The target is the copper chaperone PCu(A)C from Alphaproteobacteria, or possibly one domain of it: MNRRFSRLSGALFALFLAAAPAAAHEVKVGAIEITDLWARATPPAAPAAGGFLTITNHGSEPDRLISAASDAAEKVEIHEMKTENGTMIMRPVAGGVDIPAGGTVALAPGGYHIMFIRPKAPLVEGGKVAVTLTFEKAGAVDTFLHILPVGSPGPKPDADAGHAGGHDHQHMNMGQ

The starting design is a 71-residue minibinder: MKDFNDVVKGKPNMTIEELIEALNKLIEFAKSKKYPYLVEVVNQEKYITVTIEALDKDGELKGVQLKAKKQ

Here is the predicted structure of the unmutated complex.
Amino acid sequence: MNRRFSRLSGALFALFLAAAPAAAHEVKVGAIEITDLWARATPPAAPAAGGFLTITNHGSEPDRLISAASDAAEKVEIHEMKTENGTMIMRPVAGGVDIPAGGTVALAPGGYHIMFIRPKAPLVEGGKVAVTLTFEKAGAVDTFLHILPVGSPGPKPDADAGHAGGHDHQHMNMGQ
Amino acid sequence: MKDFNDVVKGKPNMTIEELIEALNKLIEFAKSKKYPYLVEVVNQEKYITVTIEALDKDGELKGVQLKAKKQ
């Protein structure tokens, strides 16, 4: 494999680096694996900011995400979008989010998500926001979410489009 | 007495025009109550999803999601 970082590598390398950050970040605690950790940037004085991630339980027993905490906001809650009386509204999740044995649960826009209520400073694109996640069986883990641009649907590109460029050489340590 | 979550009634297969009309009602309600609010837009292949979040007078975060089908 040619590491032809000659005259062209700077520009191409920069493009790949801009596209790759979320794919490289994995977090493990007990049998739990957490991937695709991101948050949306906020304008000044935003009342809240959304945080998202994917949880895979590799264990033979169910687990539950019971809380999220961060010094980045006055309060952090786990919320879900739920239809009530014909309206889709946001509600705090009581009792946490169940993670079945061998299952994967996404905290994504339009579903379950972490809310940073009254952020102490704006979440700035390209930065990180710290969070502690507590699982009923696996315990607590400290990590961070990558802050993506306002309006981002997520760190993963569309399956078809996202693999057309340099990063579809398969995540496999091609990220230089 | 209306709550932020009761301002509009969502429906499946909302048009873009219906979404804009509903969003405007939610924004005007939040402004009239002086609630801080944020509008988040996710533009995807078949749908536009808009979420508006507001902190009410008790410090509780309220949120409504509107989803419209693209033609």

The site centers on a target strand running through T87, M88, I89 and M90, beside a largely nonpolar surface formed by A48, H79, M115 and I117. The binder's third strand pairs with that strand through backbone hydrogen bonds from G63 and Q65. Its first and second strands reach target R40, P43, P47, R118 and P153. All structures are models, and whether an edit raises or lowers binding is a prediction that no experiment has checked. Each variant is built on, and compared with, the working design, meaning the best one so far.

## Variant 1: L61V+G63A

L61V+G63A is strongly disfavored by the calculation. Both positions lie in the binder's third strand, where L61 packs against target A48, H79, M90, M115 and I117, and G63 pairs with the M90 backbone. The variant cannot be placed reliably. Valine may underfill the leucine's site and alanine may crowd the strand pairing, but their effects cannot be separated.

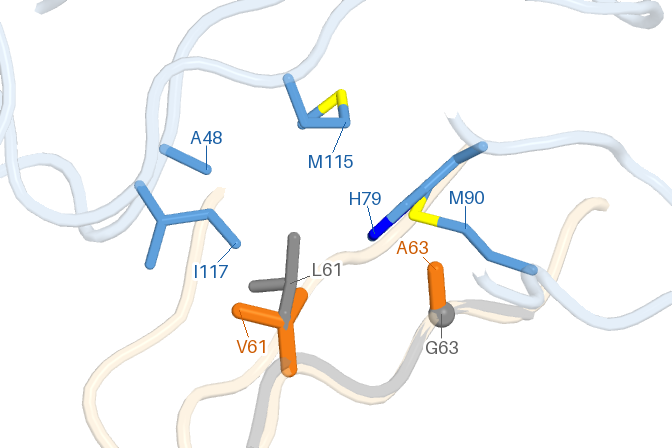
L61V+G63A is laid onto the earlier pose near target A48, H79, M90, M115 and I117, with old side chains gray, new ones orange and target residues blue. These views use one predicted model apiece and draw its polar contacts as dashes; some don't hold up in repeat predictions, and the text doesn't count them.

## Variant 2: Q44L

Q44L leaves predicted binding about the same and is not kept. The binder's loop glutamine only grazes target P153. Leucine grazes P153 and A161 in a shifted pose, probably burying too little surface to matter.

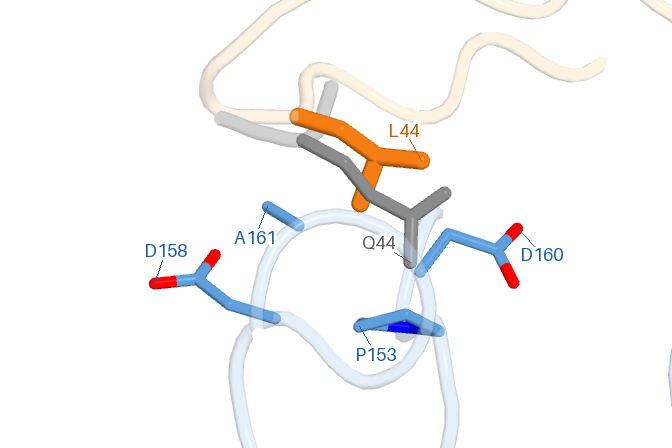
Q44L is shown with target P153, D158, D160 and A161.

## Variant 3: L55K

L55K is expected to hurt substantially. In the binder's second strand, L55 rests against target P47 and R118, whereas the lysine variant has no dependable bound model. A likely reason is that lysine gives up a nonpolar contact and brings a positive charge close to the arginine.

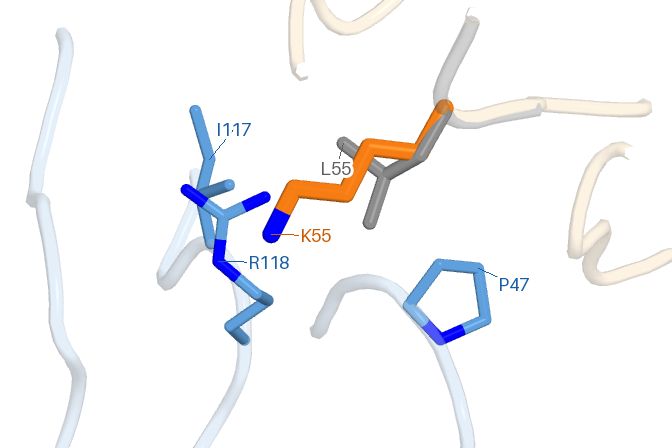
L55K is overlaid on the earlier pose beside target P47, I117 and R118.

## Variant 4: Y37M

The calculation disfavors Y37M. Y37, in the binder's first strand, makes only glancing contact with target P47, yet with methionine the binding position becomes uncertain. That faint contact does not explain the loss; the ring may instead support the binder's own structure.

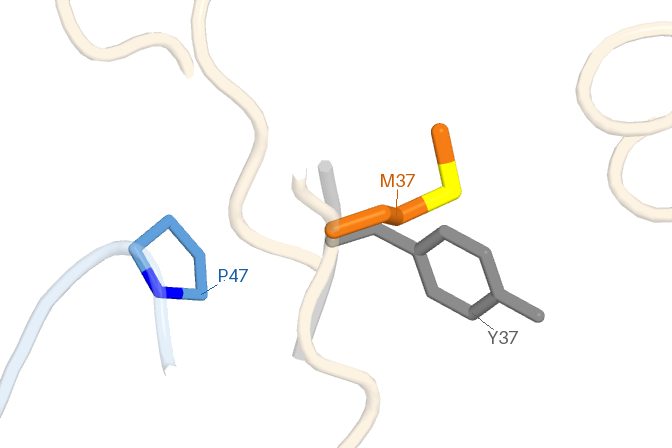
Y37M is shown next to target P47.

## Variant 5: V8L+E40K

V8L+E40K is expected to hurt. The binder's loop residue V8 hydrogen-bonds through its backbone to target T87, and E40 in the first strand forms a salt bridge with target R40. No trustworthy pose emerges for the variant. Reversing the charge opposite an arginine is a plausible cause, although the bulkier residue at position 8 may contribute.

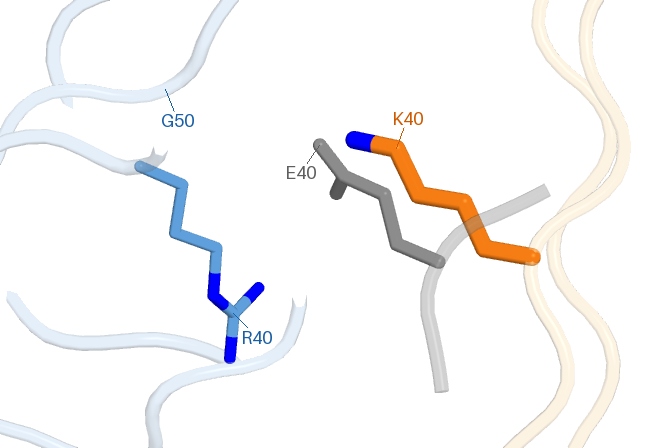
E40K is shown with target R40 and G50.

## Variant 6: N13E+E53I

N13E+E53I is strongly favored by the calculation and becomes the working design. Binder position 13, in a loop, has no stable target contact as either residue. Position 53, in the second strand, packs against target M90 both before and after, and the pose shifts. Isoleucine plausibly suits the methionine better than a charged glutamate does, and it is also a good strand former. Neither edit is tested alone, so the gain belongs to the pair.

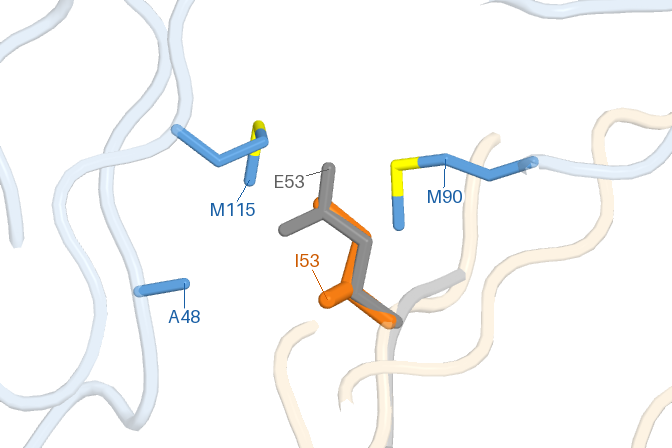
E53I is shown with target A48, M90 and M115.

## Variant 7: K9Q+G63I

The calculation strongly disfavors K9Q+G63I. Binder loop position 9 skims target N85 and T87 as either residue. I63 retains the backbone bond to target M90 and adds packing against M90 and M115, but the pose moves and binder L61 loses its contact with M90. The new bulk may displace a better interaction, though K9Q cannot be excluded as a cause.

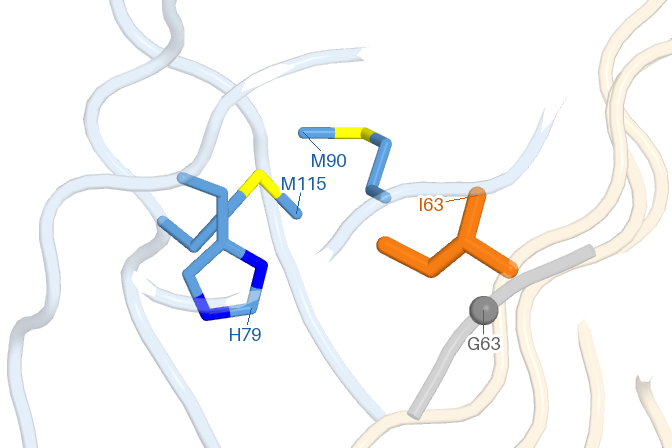
G63I is shown with target H79, M90 and M115.

## Variant 8: L38M+N43T

L38M+N43T is expected to hurt. In the binder's first strand, L38 packs against target P43 and P47, while M38 trades P43 for A46. Position 43 of the binder has no persistent contact before or after. Branched leucine may fit the prolines better than flexible methionine, or threonine may affect the binder itself.

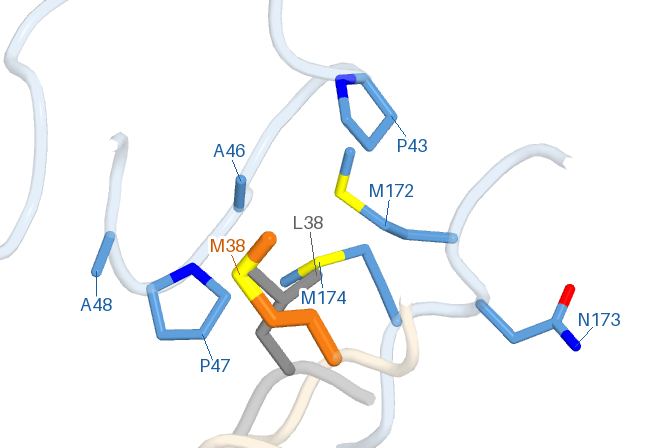
L38M is shown with target residues including P43, A46, P47 and A48.

## Variant 9: L61K

L61K is strongly disfavored by the calculation. The binder's leucine fills the patch formed by target A48, H79, M90, M115 and I117, and with lysine no convincing complex is obtained. This single edit shows that position 61 matters in its own right, probably because a charge is costly to bury there.

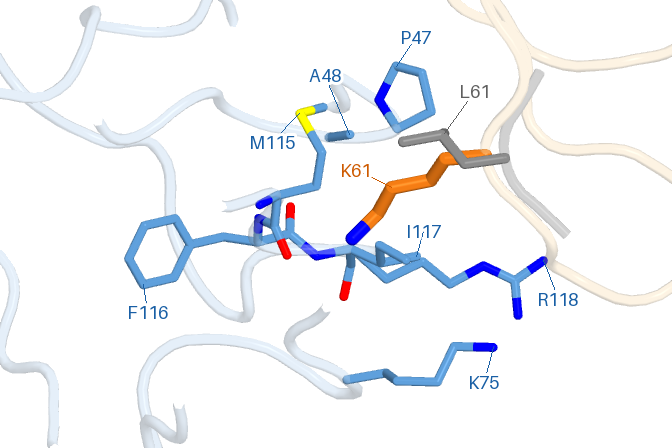
L61K is superimposed on the earlier pose near target residues including A48, M115, I117 and R118.

## Variant 10: Q65M

Q65M is expected to help, and it joins N13E+E53I in the working design. Before the edit, Q65 in the binder's third strand packs against target M88 and pairs with its backbone. Methionine preserves both interactions and also packs against M81 and G110. A nonpolar side chain of similar length appears to suit this methionine-rich surface better than an amide.

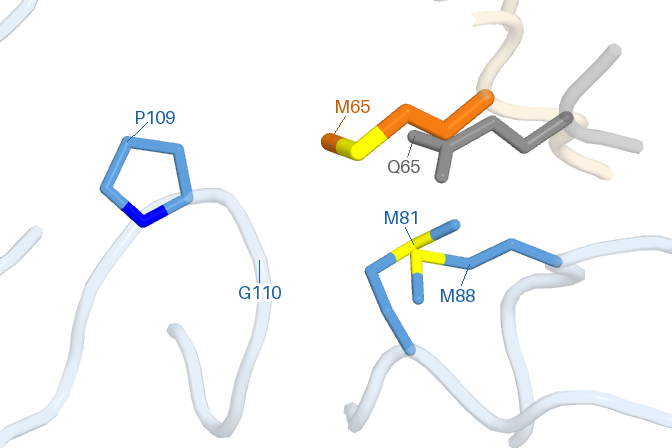
Q65M is shown with target M81, M88, P109 and G110.

## Variant 11: N5H

The calculation is essentially indifferent to N5H, so the working design keeps N5. Both residues pack against target I89 from a binder loop, and the ring seems to add nothing useful to that contact.

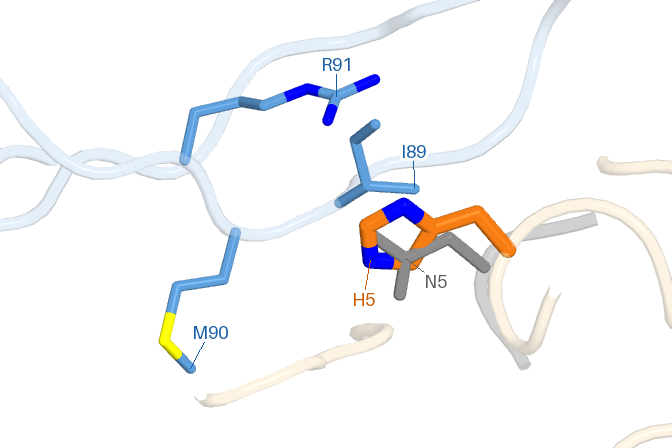
N5H is shown with target I89, M90 and R91.

## Variant 12: K9M+V64F

K9M+V64F is disfavored by the calculation. Binder position 9 brushes target T87 either way. In the third strand, V64 lightly touches target M81, T87, M88 and I89, whereas F64 packs against T87 and I89. Binder M65 also gains contact with target P109. These added contacts do not account for the decline, and either edit could be responsible.

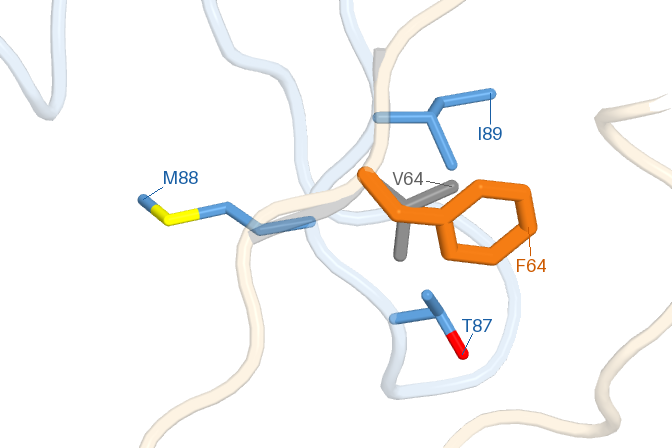
V64F is shown with target T87, M88 and I89.

## Variant 13: Q44E

Q44E is expected neither to help nor to hurt, and it is not adopted. The binder's glutamine grazes target P153, and glutamate has no lasting contact. Together with Q44L, this suggests that the loop position contributes little to the interface.

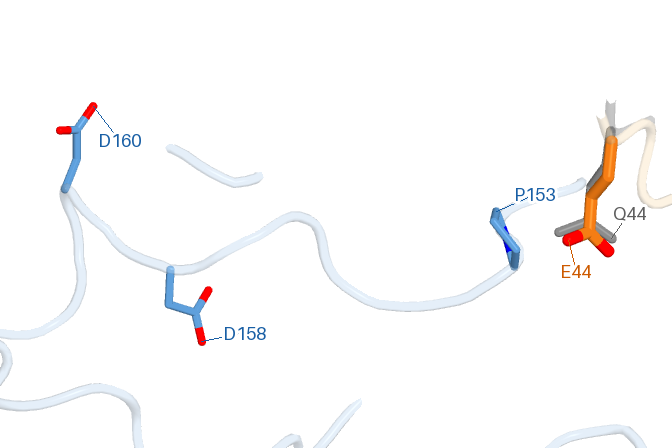
Q44E is shown with target P153, D158 and D160.

## Variant 14: E45D+G63S

The calculation disfavors E45D+G63S. Binder loop position 45 makes no consistent target contact in either form. S63 keeps the backbone bond to target M90 and now packs against it. Elsewhere, binder V64 gains contact with target T87, but I53 loses M90. As with G63I, a side chain here may compete with a neighbor for M90, although the edit is again not isolated.

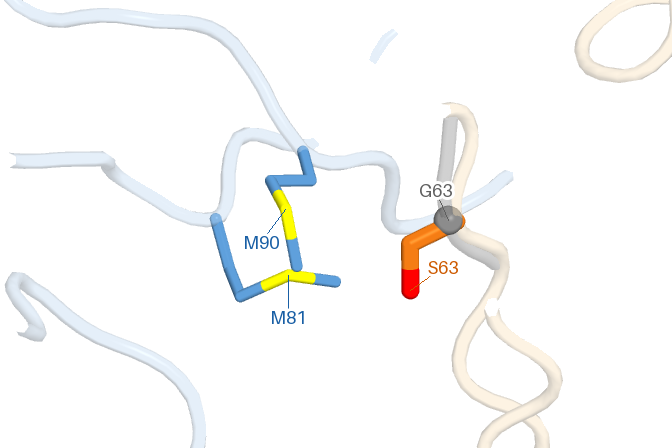
G63S is shown with target M81 and M90.

## Variant 15: N43K+L61Q

N43K+L61Q is expected to hurt. Binder position 43 loses a marginal contact with target H169. Q61 forms a hydrogen bond to target H79 and still packs against H79 and M115, but gives up the leucine's contacts with A48, M90 and I117. The polar bond probably fails to repay the lost nonpolar packing, though N43K may share in the loss.

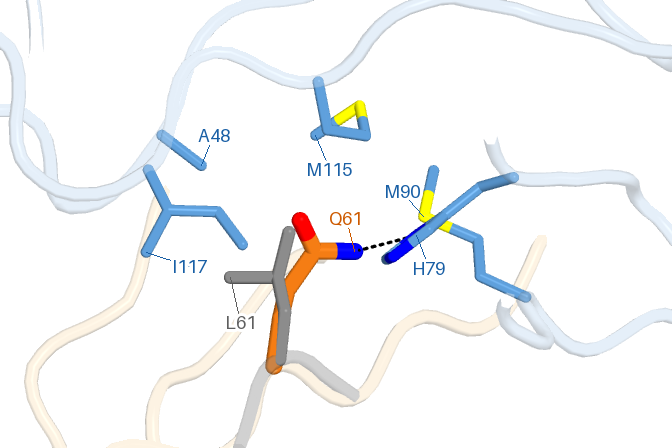
L61Q is shown with target A48, H79, M90, M115 and I117.

## The final design

The best design overall is variant 10, carrying N13E+E53I+Q65M: MKDFNDVVKGKPEMTIEELIEALNKLIEFAKSKKYPYLVEVVNQEKYITVTIIALDKDGELKGVMLKAKKQ

The calculation strongly favors it over the starting design and models its interface with confidence. Alongside the strand pairing, the binder's loop makes backbone hydrogen bonds from V8 and G10 to target T87, and from K11 to G86.

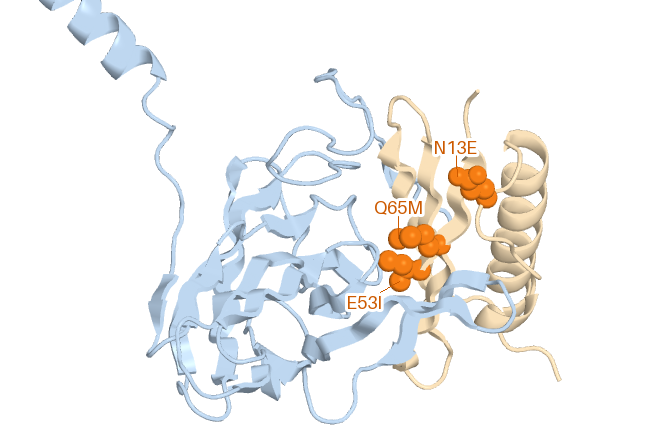
The final complex is shown with the target pale blue, the binder pale orange and the side chains that differ from the start as orange spheres.

## What the target wants from a binder

The predictions favor a binder strand that pairs with target M88 and M90 through positions 65 and 63, surrounded by well-fitted nonpolar side chains. They prefer leucine at binder position 61 for the patch around target M115 and I117, leucine at 55 against P47 and R118, and methionine at 65 against M81 and M88. Isoleucine at 53 beside target M90 is favored in combination with N13E.

Paired edits give more tentative support for keeping binder G63, L38 against the target's prolines, and E40 opposite target R40. Binder Y37 is worth retaining despite its faint contact, while positions 5 and 44 tolerate the replacements tried.

The changes to avoid, on these predictions, are lysine at binder position 55 or 61 and, less certainly, a smaller or polar residue at 61, a positive charge at 40 or a side chain at 63. Added contacts alone are a poor guide: the favored designs extend nonpolar packing while preserving the contacts of neighboring residues.